# Editing a nanobody against acetolactate synthase

A protein surface that mixes aromatic rings, charged side chains and exposed backbone poses a chemical problem: a binder must cover the nonpolar parts without leaving buried polar groups unpaired. The site here, mostly strands and loops on acetolactate synthase from Rhodobacterales, was such a surface. The structures and binding outcomes below are all predictions, with no measured affinities behind them.

Target sequence: MHLSDVLLDNNPGELWVRFRFIAPKIGSDIGRIGYDVASVDMEHLCQTLAVTYVAKYELDAARVVISLSDRPIEFGRTSPDATQFFEAYRLEQSRCIWEGL

Starting nanobody: QVKLEESGGGLVQAGGSLRLSCAASGRTSDIYRMGWFRQTPGKERELVAAIIVKYGYTHYADSVKGRFTISRDNAKSTVYLQMNSLKPEDTAVYYCAALDQVTEATYWGPGTQVTVSS

Backbone model:
Amino acid sequence: MHLSDVLLDNNPGELWVRFRFIAPKIGSDIGRIGYDVASVDMEHLCQTLAVTYVAKYELDAARVVISLSDRPIEFGRTSPDATQFFEAYRLEQSRCIWEGL
Amino acid sequence: QVKLEESGGGLVQAGGSLRLSCAASGRTSDIYRMGWFRQTPGKERELVAAIIVKYGYTHYADSVKGRFTISRDNAKSTVYLQMNSLKPEDTAVYYCAALDQVTEATYWGPGTQVTVSS
């Protein structure tokens, strides 16, 4: 798994910082990493890498988005054959808070 | 645009069951997650249950685990909340929500009242 891109996205009307990862092992099949494991990894990436990045660059981020894809996919697109998981977190005092959305 | 319509709310005695439905219409092909939130007067909405519609993974609030089940019928663009062993504390307005993966907009239904009497 590797970080492929960091996007500063103001299109939602507030700053969302998107950390986009390629994670070739995610999927629904036997021997693949499913969402139950991937969701723990995404929360960990938010709490470690994303919080550090936002602090380092002094970003006023309303949300952090962690996304995983098993293959390269352009931002703003989906693919029926790709496995893609993502979560959005609100940052509060350097903590990533999942609100269920 | 996505429109959500809830149904199935009502009055039920404690220990009873209800099944809520939420039908999505419009541009539904990029919906990533659907779920149910609830709100009592004077409190913030709280998550009850959610499902990632393409993959079927579910999440439940601790207060409803073992009693509520979220499910989907992707052919109908519909999610269901089966609510069993209802308690007076479950009394709330229940809102369906949908998260679109492409626009990342959250769409909300108008809500349906669930009232659990003792």

Numbering runs sequentially along each chain, not by an antibody scheme. Each variant was made from the running best, initially the starting nanobody, and compared with it. Edits always refer to the binder.

## p.Tyr57Leu

With p.Tyr57Leu, the modelled complex seemed much more loosely bound. In CDR2, Tyr57 had rested against target Gly34, Tyr35 and Phe85 and hydrogen-bonded to the Tyr35 backbone. Leucine lacks both ring and hydroxyl, but the variant could not be placed reliably, leaving the cause uncertain.

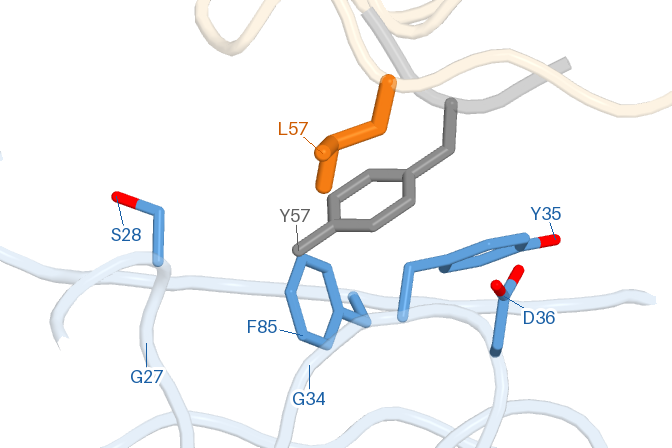
The p.Tyr57Leu edit near target Gly34, Tyr35 and Phe85, with the old side chain gray, the new one orange and target residues blue. The close-ups each come from a single predicted structure, whose polar contacts are dashed; only those that persist from model to model count as bonds in the text.

## p.Tyr57Ile and p.Gln101Val

With p.Tyr57Ile and p.Gln101Val, the binder was expected to bind about as tightly. Ile57 retained only target Tyr35, while Val101 in CDR3 kept target Phe86 but lost Thr78. New contacts elsewhere, including a hydrogen bond from binder Asp30 to target Thr78, may have compensated. A ring at position 57 was apparently dispensable in this combination.

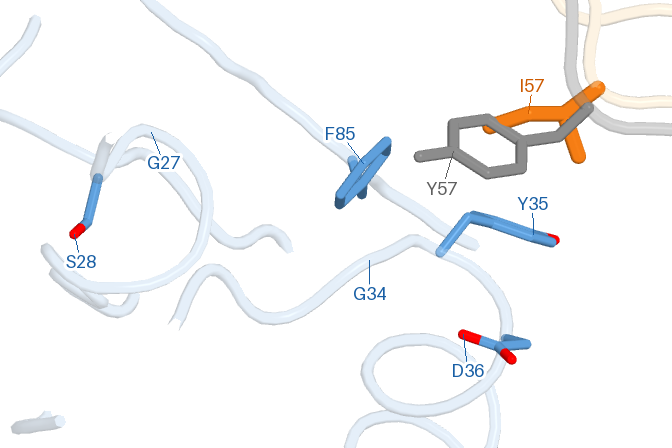
The p.Tyr57Ile edit near target Gly34, Tyr35 and Phe85.

## p.Leu99Gln, p.Gln101Trp and p.Glu104Asp

Predicted binding after the CDR3 edits p.Leu99Gln, p.Gln101Trp and p.Glu104Asp remained comparable. Each kept the old contacts and added a target residue: Gln99 reached Leu101, Trp101 reached Gln84, and Asp104 reached Phe86 while preserving a salt bridge to Arg18. Broader contact brought no evident gain.

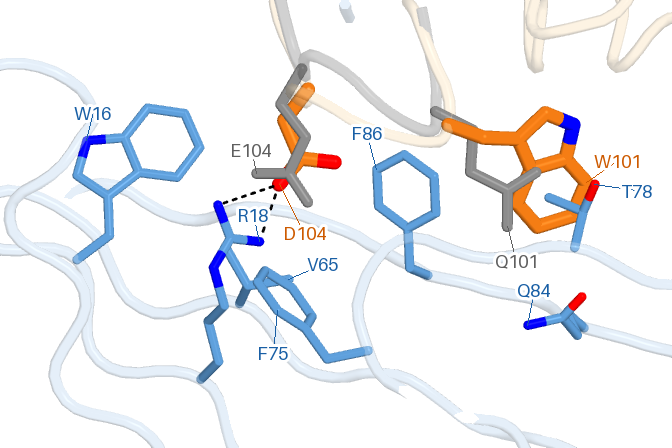
The p.Glu104Asp and p.Gln101Trp edits near target Trp16, Arg18, Thr78, Gln84 and Phe86.

## p.Glu104Ser

The next edit, p.Glu104Ser, gave a tighter predicted binder than the running best. Glu104 had lain against target Trp16 and formed a salt bridge with Arg18. Serine kept the Trp16 contact and hydrogen-bonded to Arg18, as the backbone of binder Thr103 now did too. Binder Tyr32 and Leu47 also gained target Phe85 and Gly100, respectively. A small, neutral residue may have let the loop settle while avoiding the cost of stripping water from a carboxylate. This variant became the running best.

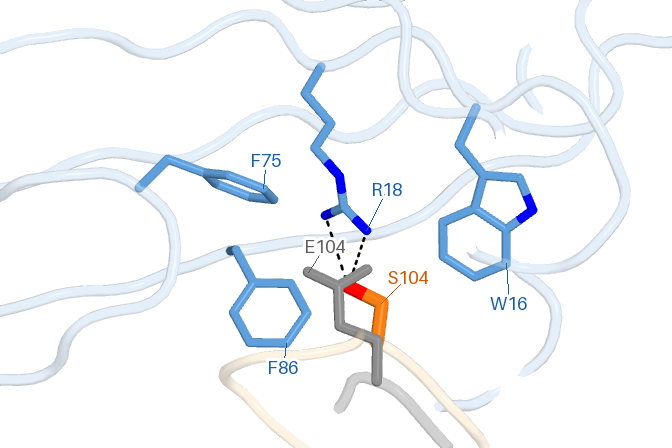
The p.Glu104Ser edit near target Trp16, Arg18 and Phe86.

## p.Asp30Gly and p.Tyr57Phe

With p.Asp30Gly and p.Tyr57Phe, the modelled complex seemed more loosely bound. Glycine gave up the marginal contact between Asp30 in CDR1 and target Thr78, while Phe57 met target Tyr35 and Phe85 as tyrosine had. These small differences did not explain the decline, and neither edit could be singled out.

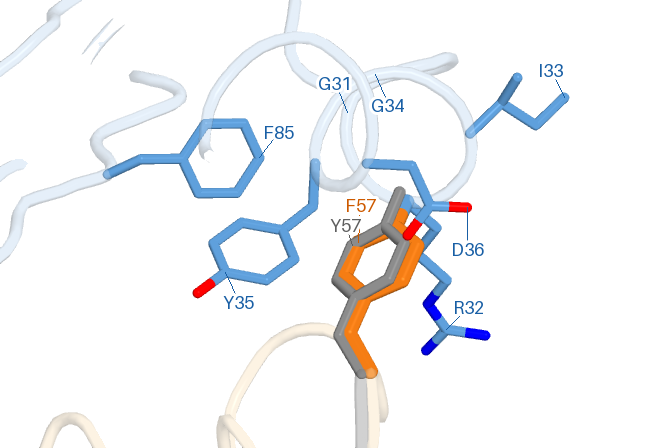
The p.Tyr57Phe edit near target Gly34, Tyr35 and Phe85.

## p.Tyr32Trp, p.Arg33Lys and p.Ile52Met

With p.Tyr32Trp, p.Arg33Lys and p.Ile52Met, the binder was expected to bind far less tightly. In CDR1, Trp32 still covered target Phe85 and Phe86 but lost a hydrogen bond to the Phe86 backbone. Lys33 preserved the salt bridge to target Glu87 but lost a hydrogen bond to Tyr35. Met52 in CDR2 added target Phe85 to its Tyr35 contact, and the bond from binder Thr103 to target Arg18 disappeared. Retaining the charge pair was not enough in this combination.

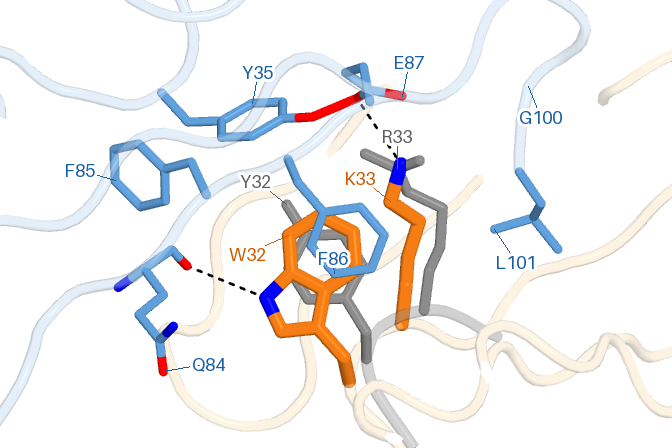
The p.Arg33Lys and p.Tyr32Trp edits near target Tyr35, Phe85, Phe86 and Glu87.

## p.Ala105Leu

Predicted binding after p.Ala105Leu was essentially unchanged. Neither side chain at this CDR3 position touched the target consistently, so the added nonpolar surface had nothing to cover. Elsewhere, binder Asp30 gained a hydrogen bond to target Thr78, and binder Thr103 lost its bond to target Arg18.

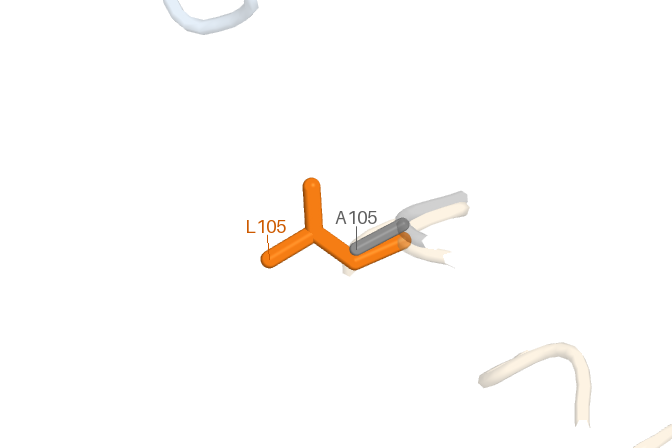
The p.Ala105Leu edit, with no target residue close enough to be drawn.

## p.Arg33Ile

Evaluated alone, p.Arg33Ile gave a far looser predicted binder than the running best. Arg33 had paired with target Glu87, hydrogen-bonded to Tyr35 and lain against Leu101. Isoleucine merely grazed target Gly100 and Leu101, and the bond from binder Thr103 to target Arg18 was lost. A short hydrocarbon presumably could replace neither arginine's reach nor its charged, hydrogen-bonding tip.

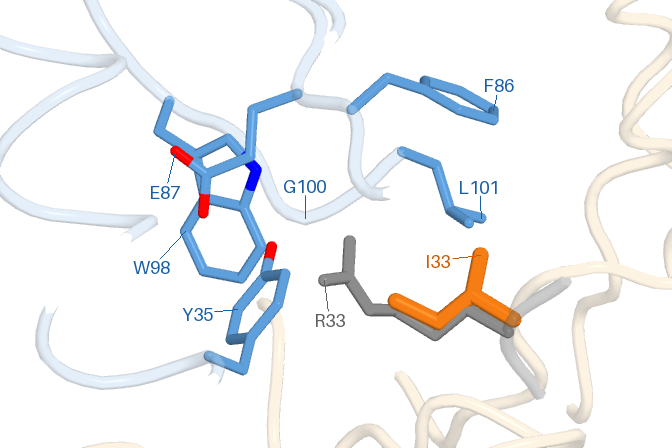
The p.Arg33Ile edit near target Tyr35, Glu87, Gly100 and Leu101.

## p.Tyr32His

With p.Tyr32His, the modelled complex seemed more loosely bound. Histidine still touched target Phe86 but lost both the Phe85 contact and the hydrogen bond to the Phe86 backbone. Its smaller, more polar ring was probably a poorer partner for the two phenylalanines.

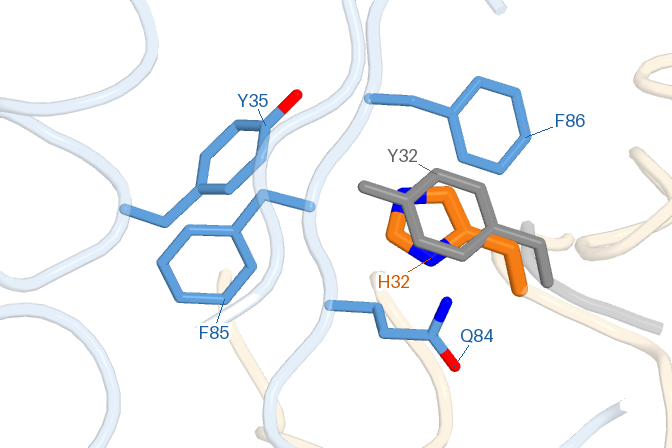
The p.Tyr32His edit near target Phe85 and Phe86.

## p.Thr106Tyr

With p.Thr106Tyr, the binder was expected to bind about as tightly. Thr106 in CDR3 had only brushed target Leu101, whereas tyrosine settled against it. This extra packing apparently counted for little.

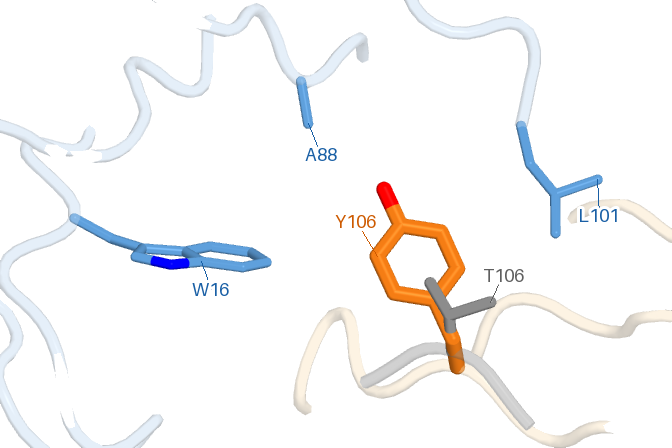
The p.Thr106Tyr edit near target Trp16, Ala88 and Leu101.

## p.Arg33Tyr, p.Lys54Tyr and p.Ser104Met

Predicted binding after p.Arg33Tyr, p.Lys54Tyr and p.Ser104Met deteriorated sharply, and no dependable binding geometry emerged. The replaced residues had made polar contacts from all three loops: Arg33 with target Tyr35 and Glu87, Lys54 with the backbone of target Pro80 and Ala82, and Ser104 with target Arg18. Losing arginine was a plausible cause, given p.Arg33Ile, but the effects could not be separated.

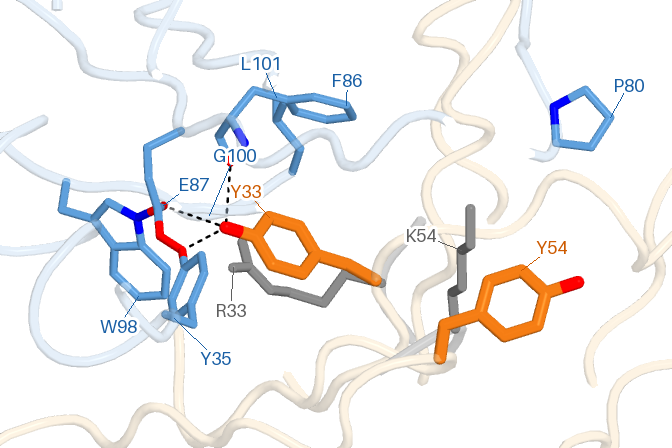
The p.Arg33Tyr and p.Lys54Tyr edits near target Tyr35, Pro80, Glu87 and Leu101.

## p.Tyr32Phe, p.Arg33His and p.Ile52Gln

The combination of p.Tyr32Phe, p.Arg33His and p.Ile52Gln gave a much looser predicted binder than the running best. Its position on the target was too uncertain to assign contacts. The original residues had together engaged target Tyr35, Phe85, Phe86 and Glu87. Histidine, short and mostly neutral, would be a poor substitute for arginine opposite Glu87, although the other edits may have contributed.

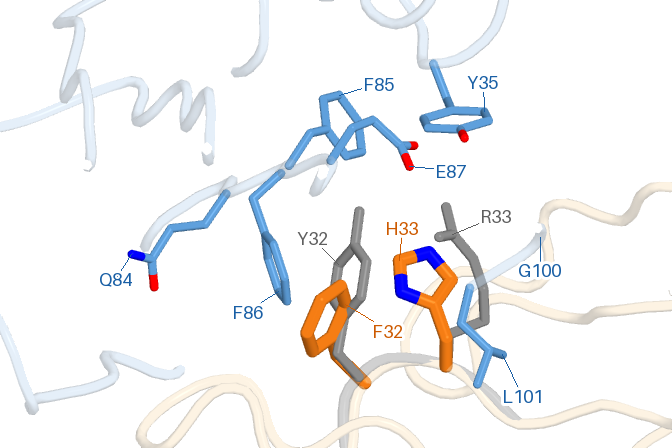
The p.Arg33His and p.Tyr32Phe edits, laid onto the earlier design's pose, near target Tyr35, Phe85, Phe86 and Glu87.

## p.Ile52Asn, p.Lys54Glu and p.Leu99Lys

With p.Ile52Asn, p.Lys54Glu and p.Leu99Lys, the modelled complex seemed about as tightly bound. Asn52 let go of target Tyr35, and Glu54 lost the backbone bonds to target Pro80 and Ala82. Lys99 kept leucine's packing against target Phe86 and Leu101 and added a hydrogen bond to the latter's backbone. Either the two CDR2 contacts mattered little, or this gain offset their loss.

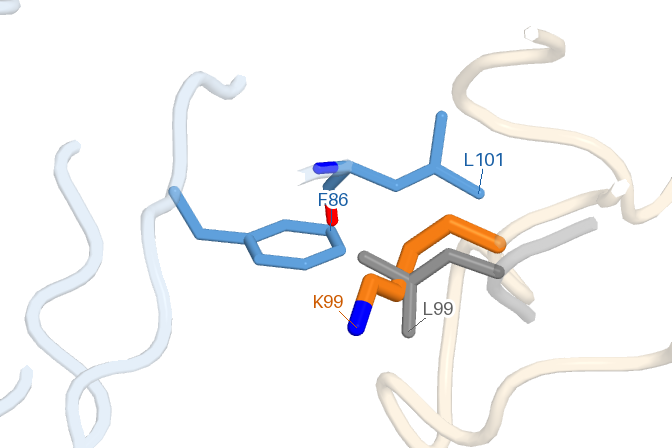
The p.Leu99Lys edit near target Phe86 and Leu101.

## p.Ile52Phe and p.Ser104Arg

With p.Ile52Phe and p.Ser104Arg, the binder was expected to bind less tightly. Phe52 touched target Tyr35, as isoleucine had. Arg104 reached target Phe75 and Phe86 but placed a positive charge near Arg18, which lost its hydrogen bonds to binder positions 103 and 104. Repulsion was a likely explanation, though this edit was not tested alone.

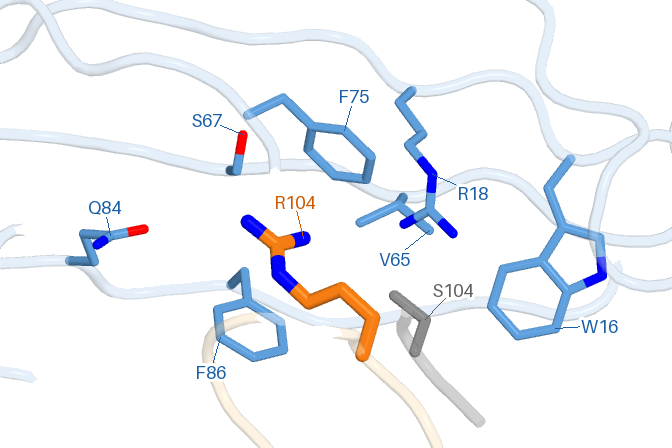
The p.Ser104Arg edit near target Trp16, Arg18, Phe75 and Phe86.

## p.Gln101Leu and p.Val102Ile

Predicted binding after p.Gln101Leu and p.Val102Ile improved. Binder Leu101 kept target Phe86 and exchanged Thr78 for Gln84. Its CDR3 neighbor Ile102 retained target Gly76 and picked up Thr78, while binder Ser104 gained target Phe86. The two nonpolar side chains may have covered this strand and loop more snugly together. Both edits joined p.Glu104Ser in the running best.

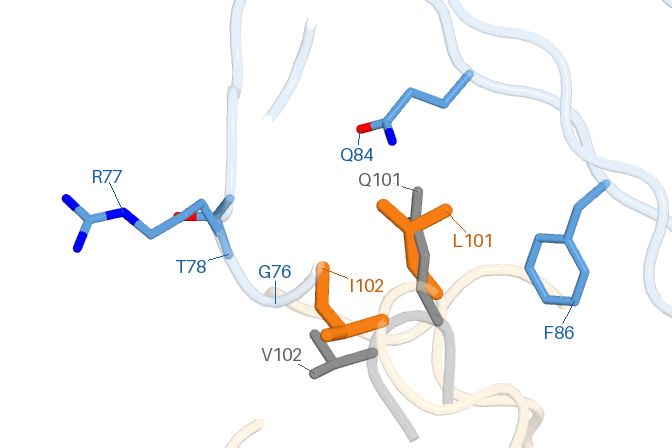
The p.Val102Ile and p.Gln101Leu edits near target Gly76, Thr78, Gln84 and Phe86.

## p.Tyr32Phe

On its own, p.Tyr32Phe gave a predicted binder about as tight as the running best. Phenylalanine lost the hydrogen bond to the target Phe86 backbone, but kept Phe85 and Phe86 and added Tyr35. Set beside p.Tyr32His, this suggested that the six-membered ring mattered more than the hydroxyl. The running best retained tyrosine.

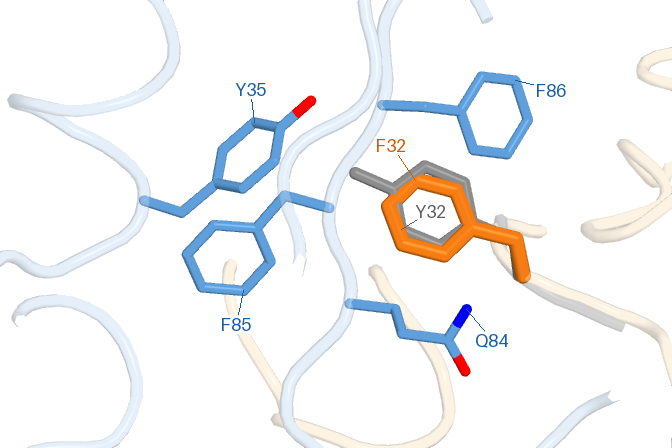
The p.Tyr32Phe edit near target Tyr35, Phe85 and Phe86.

## p.Leu99Gln, p.Ser104Ala and p.Ala105Leu

With p.Leu99Gln, p.Ser104Ala and p.Ala105Leu, the modelled complex seemed more tightly bound. Gln99 maintained contact with target Phe86 and Leu101. Ala104 kept target Phe86 but relinquished Trp16 and Arg18, while Leu105 now lay against target Pro12 and Trp16. Binder Arg33 gained a hydrogen bond to the target Gly100 backbone. Because p.Ala105Leu alone had reached nothing, the surrounding edits may have repositioned it. All three were carried forward.

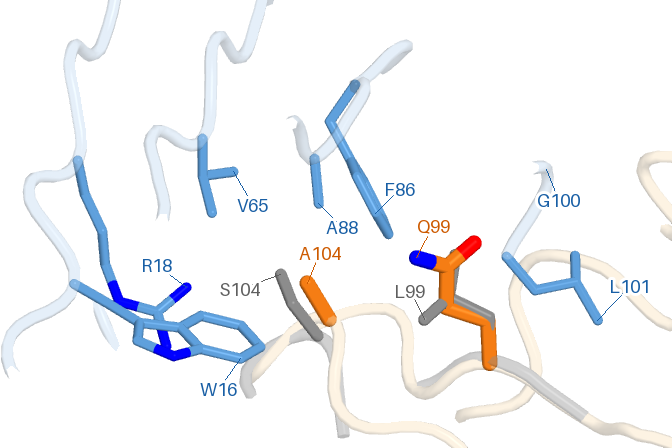
The p.Ser104Ala and p.Leu99Gln edits near target Trp16, Arg18, Phe86 and Leu101.

## The resulting design

That variant was the best overall, with a confidently modelled interface and far tighter predicted binding than the starting nanobody. Its net edits, all in CDR3, were p.Leu99Gln, p.Gln101Leu, p.Val102Ile, p.Glu104Ala and p.Ala105Leu.

Final nanobody: QVKLEESGGGLVQAGGSLRLSCAASGRTSDIYRMGWFRQTPGKERELVAAIIVKYGYTHYADSVKGRFTISRDNAKSTVYLQMNSLKPEDTAVYYCAAQDLITALTYWGPGTQVTVSS

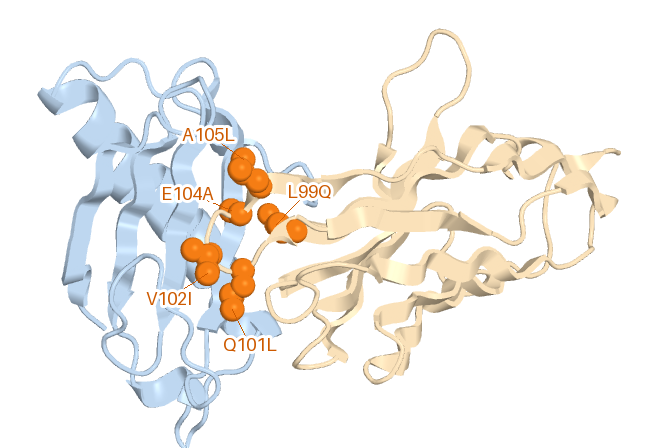
The final complex, with the target pale blue, the binder pale orange and side chains that differ from the start shown as orange spheres.

## What this target wants from a binder

The predictions favored arginine at binder position 33, facing target Glu87 and Tyr35; every variant replacing it fared far worse. Beside it, they favored tyrosine or phenylalanine at 32, over histidine, against target Phe85 and Phe86. Binder Tyr55, never edited, and Tyr57 also covered target Phe85. Tyrosine remained the safest choice at 57, where leucine fared badly and isoleucine was tolerated in combination.

In CDR3, the predictions favored a small, uncharged residue at 104, with the backbone of binder Thr103 bonding to target Arg18. Aliphatic residues at 101, 102 and 105 were favored in combination, the last two covering target Gly76, Thr78, Pro12 and Trp16. Position 99 accepted several side chains able to lie along target Phe86 and Leu101. The results argued against leaving target Glu87 without its partner, bringing positive charge near target Arg18, or adding bulk merely to touch more surface.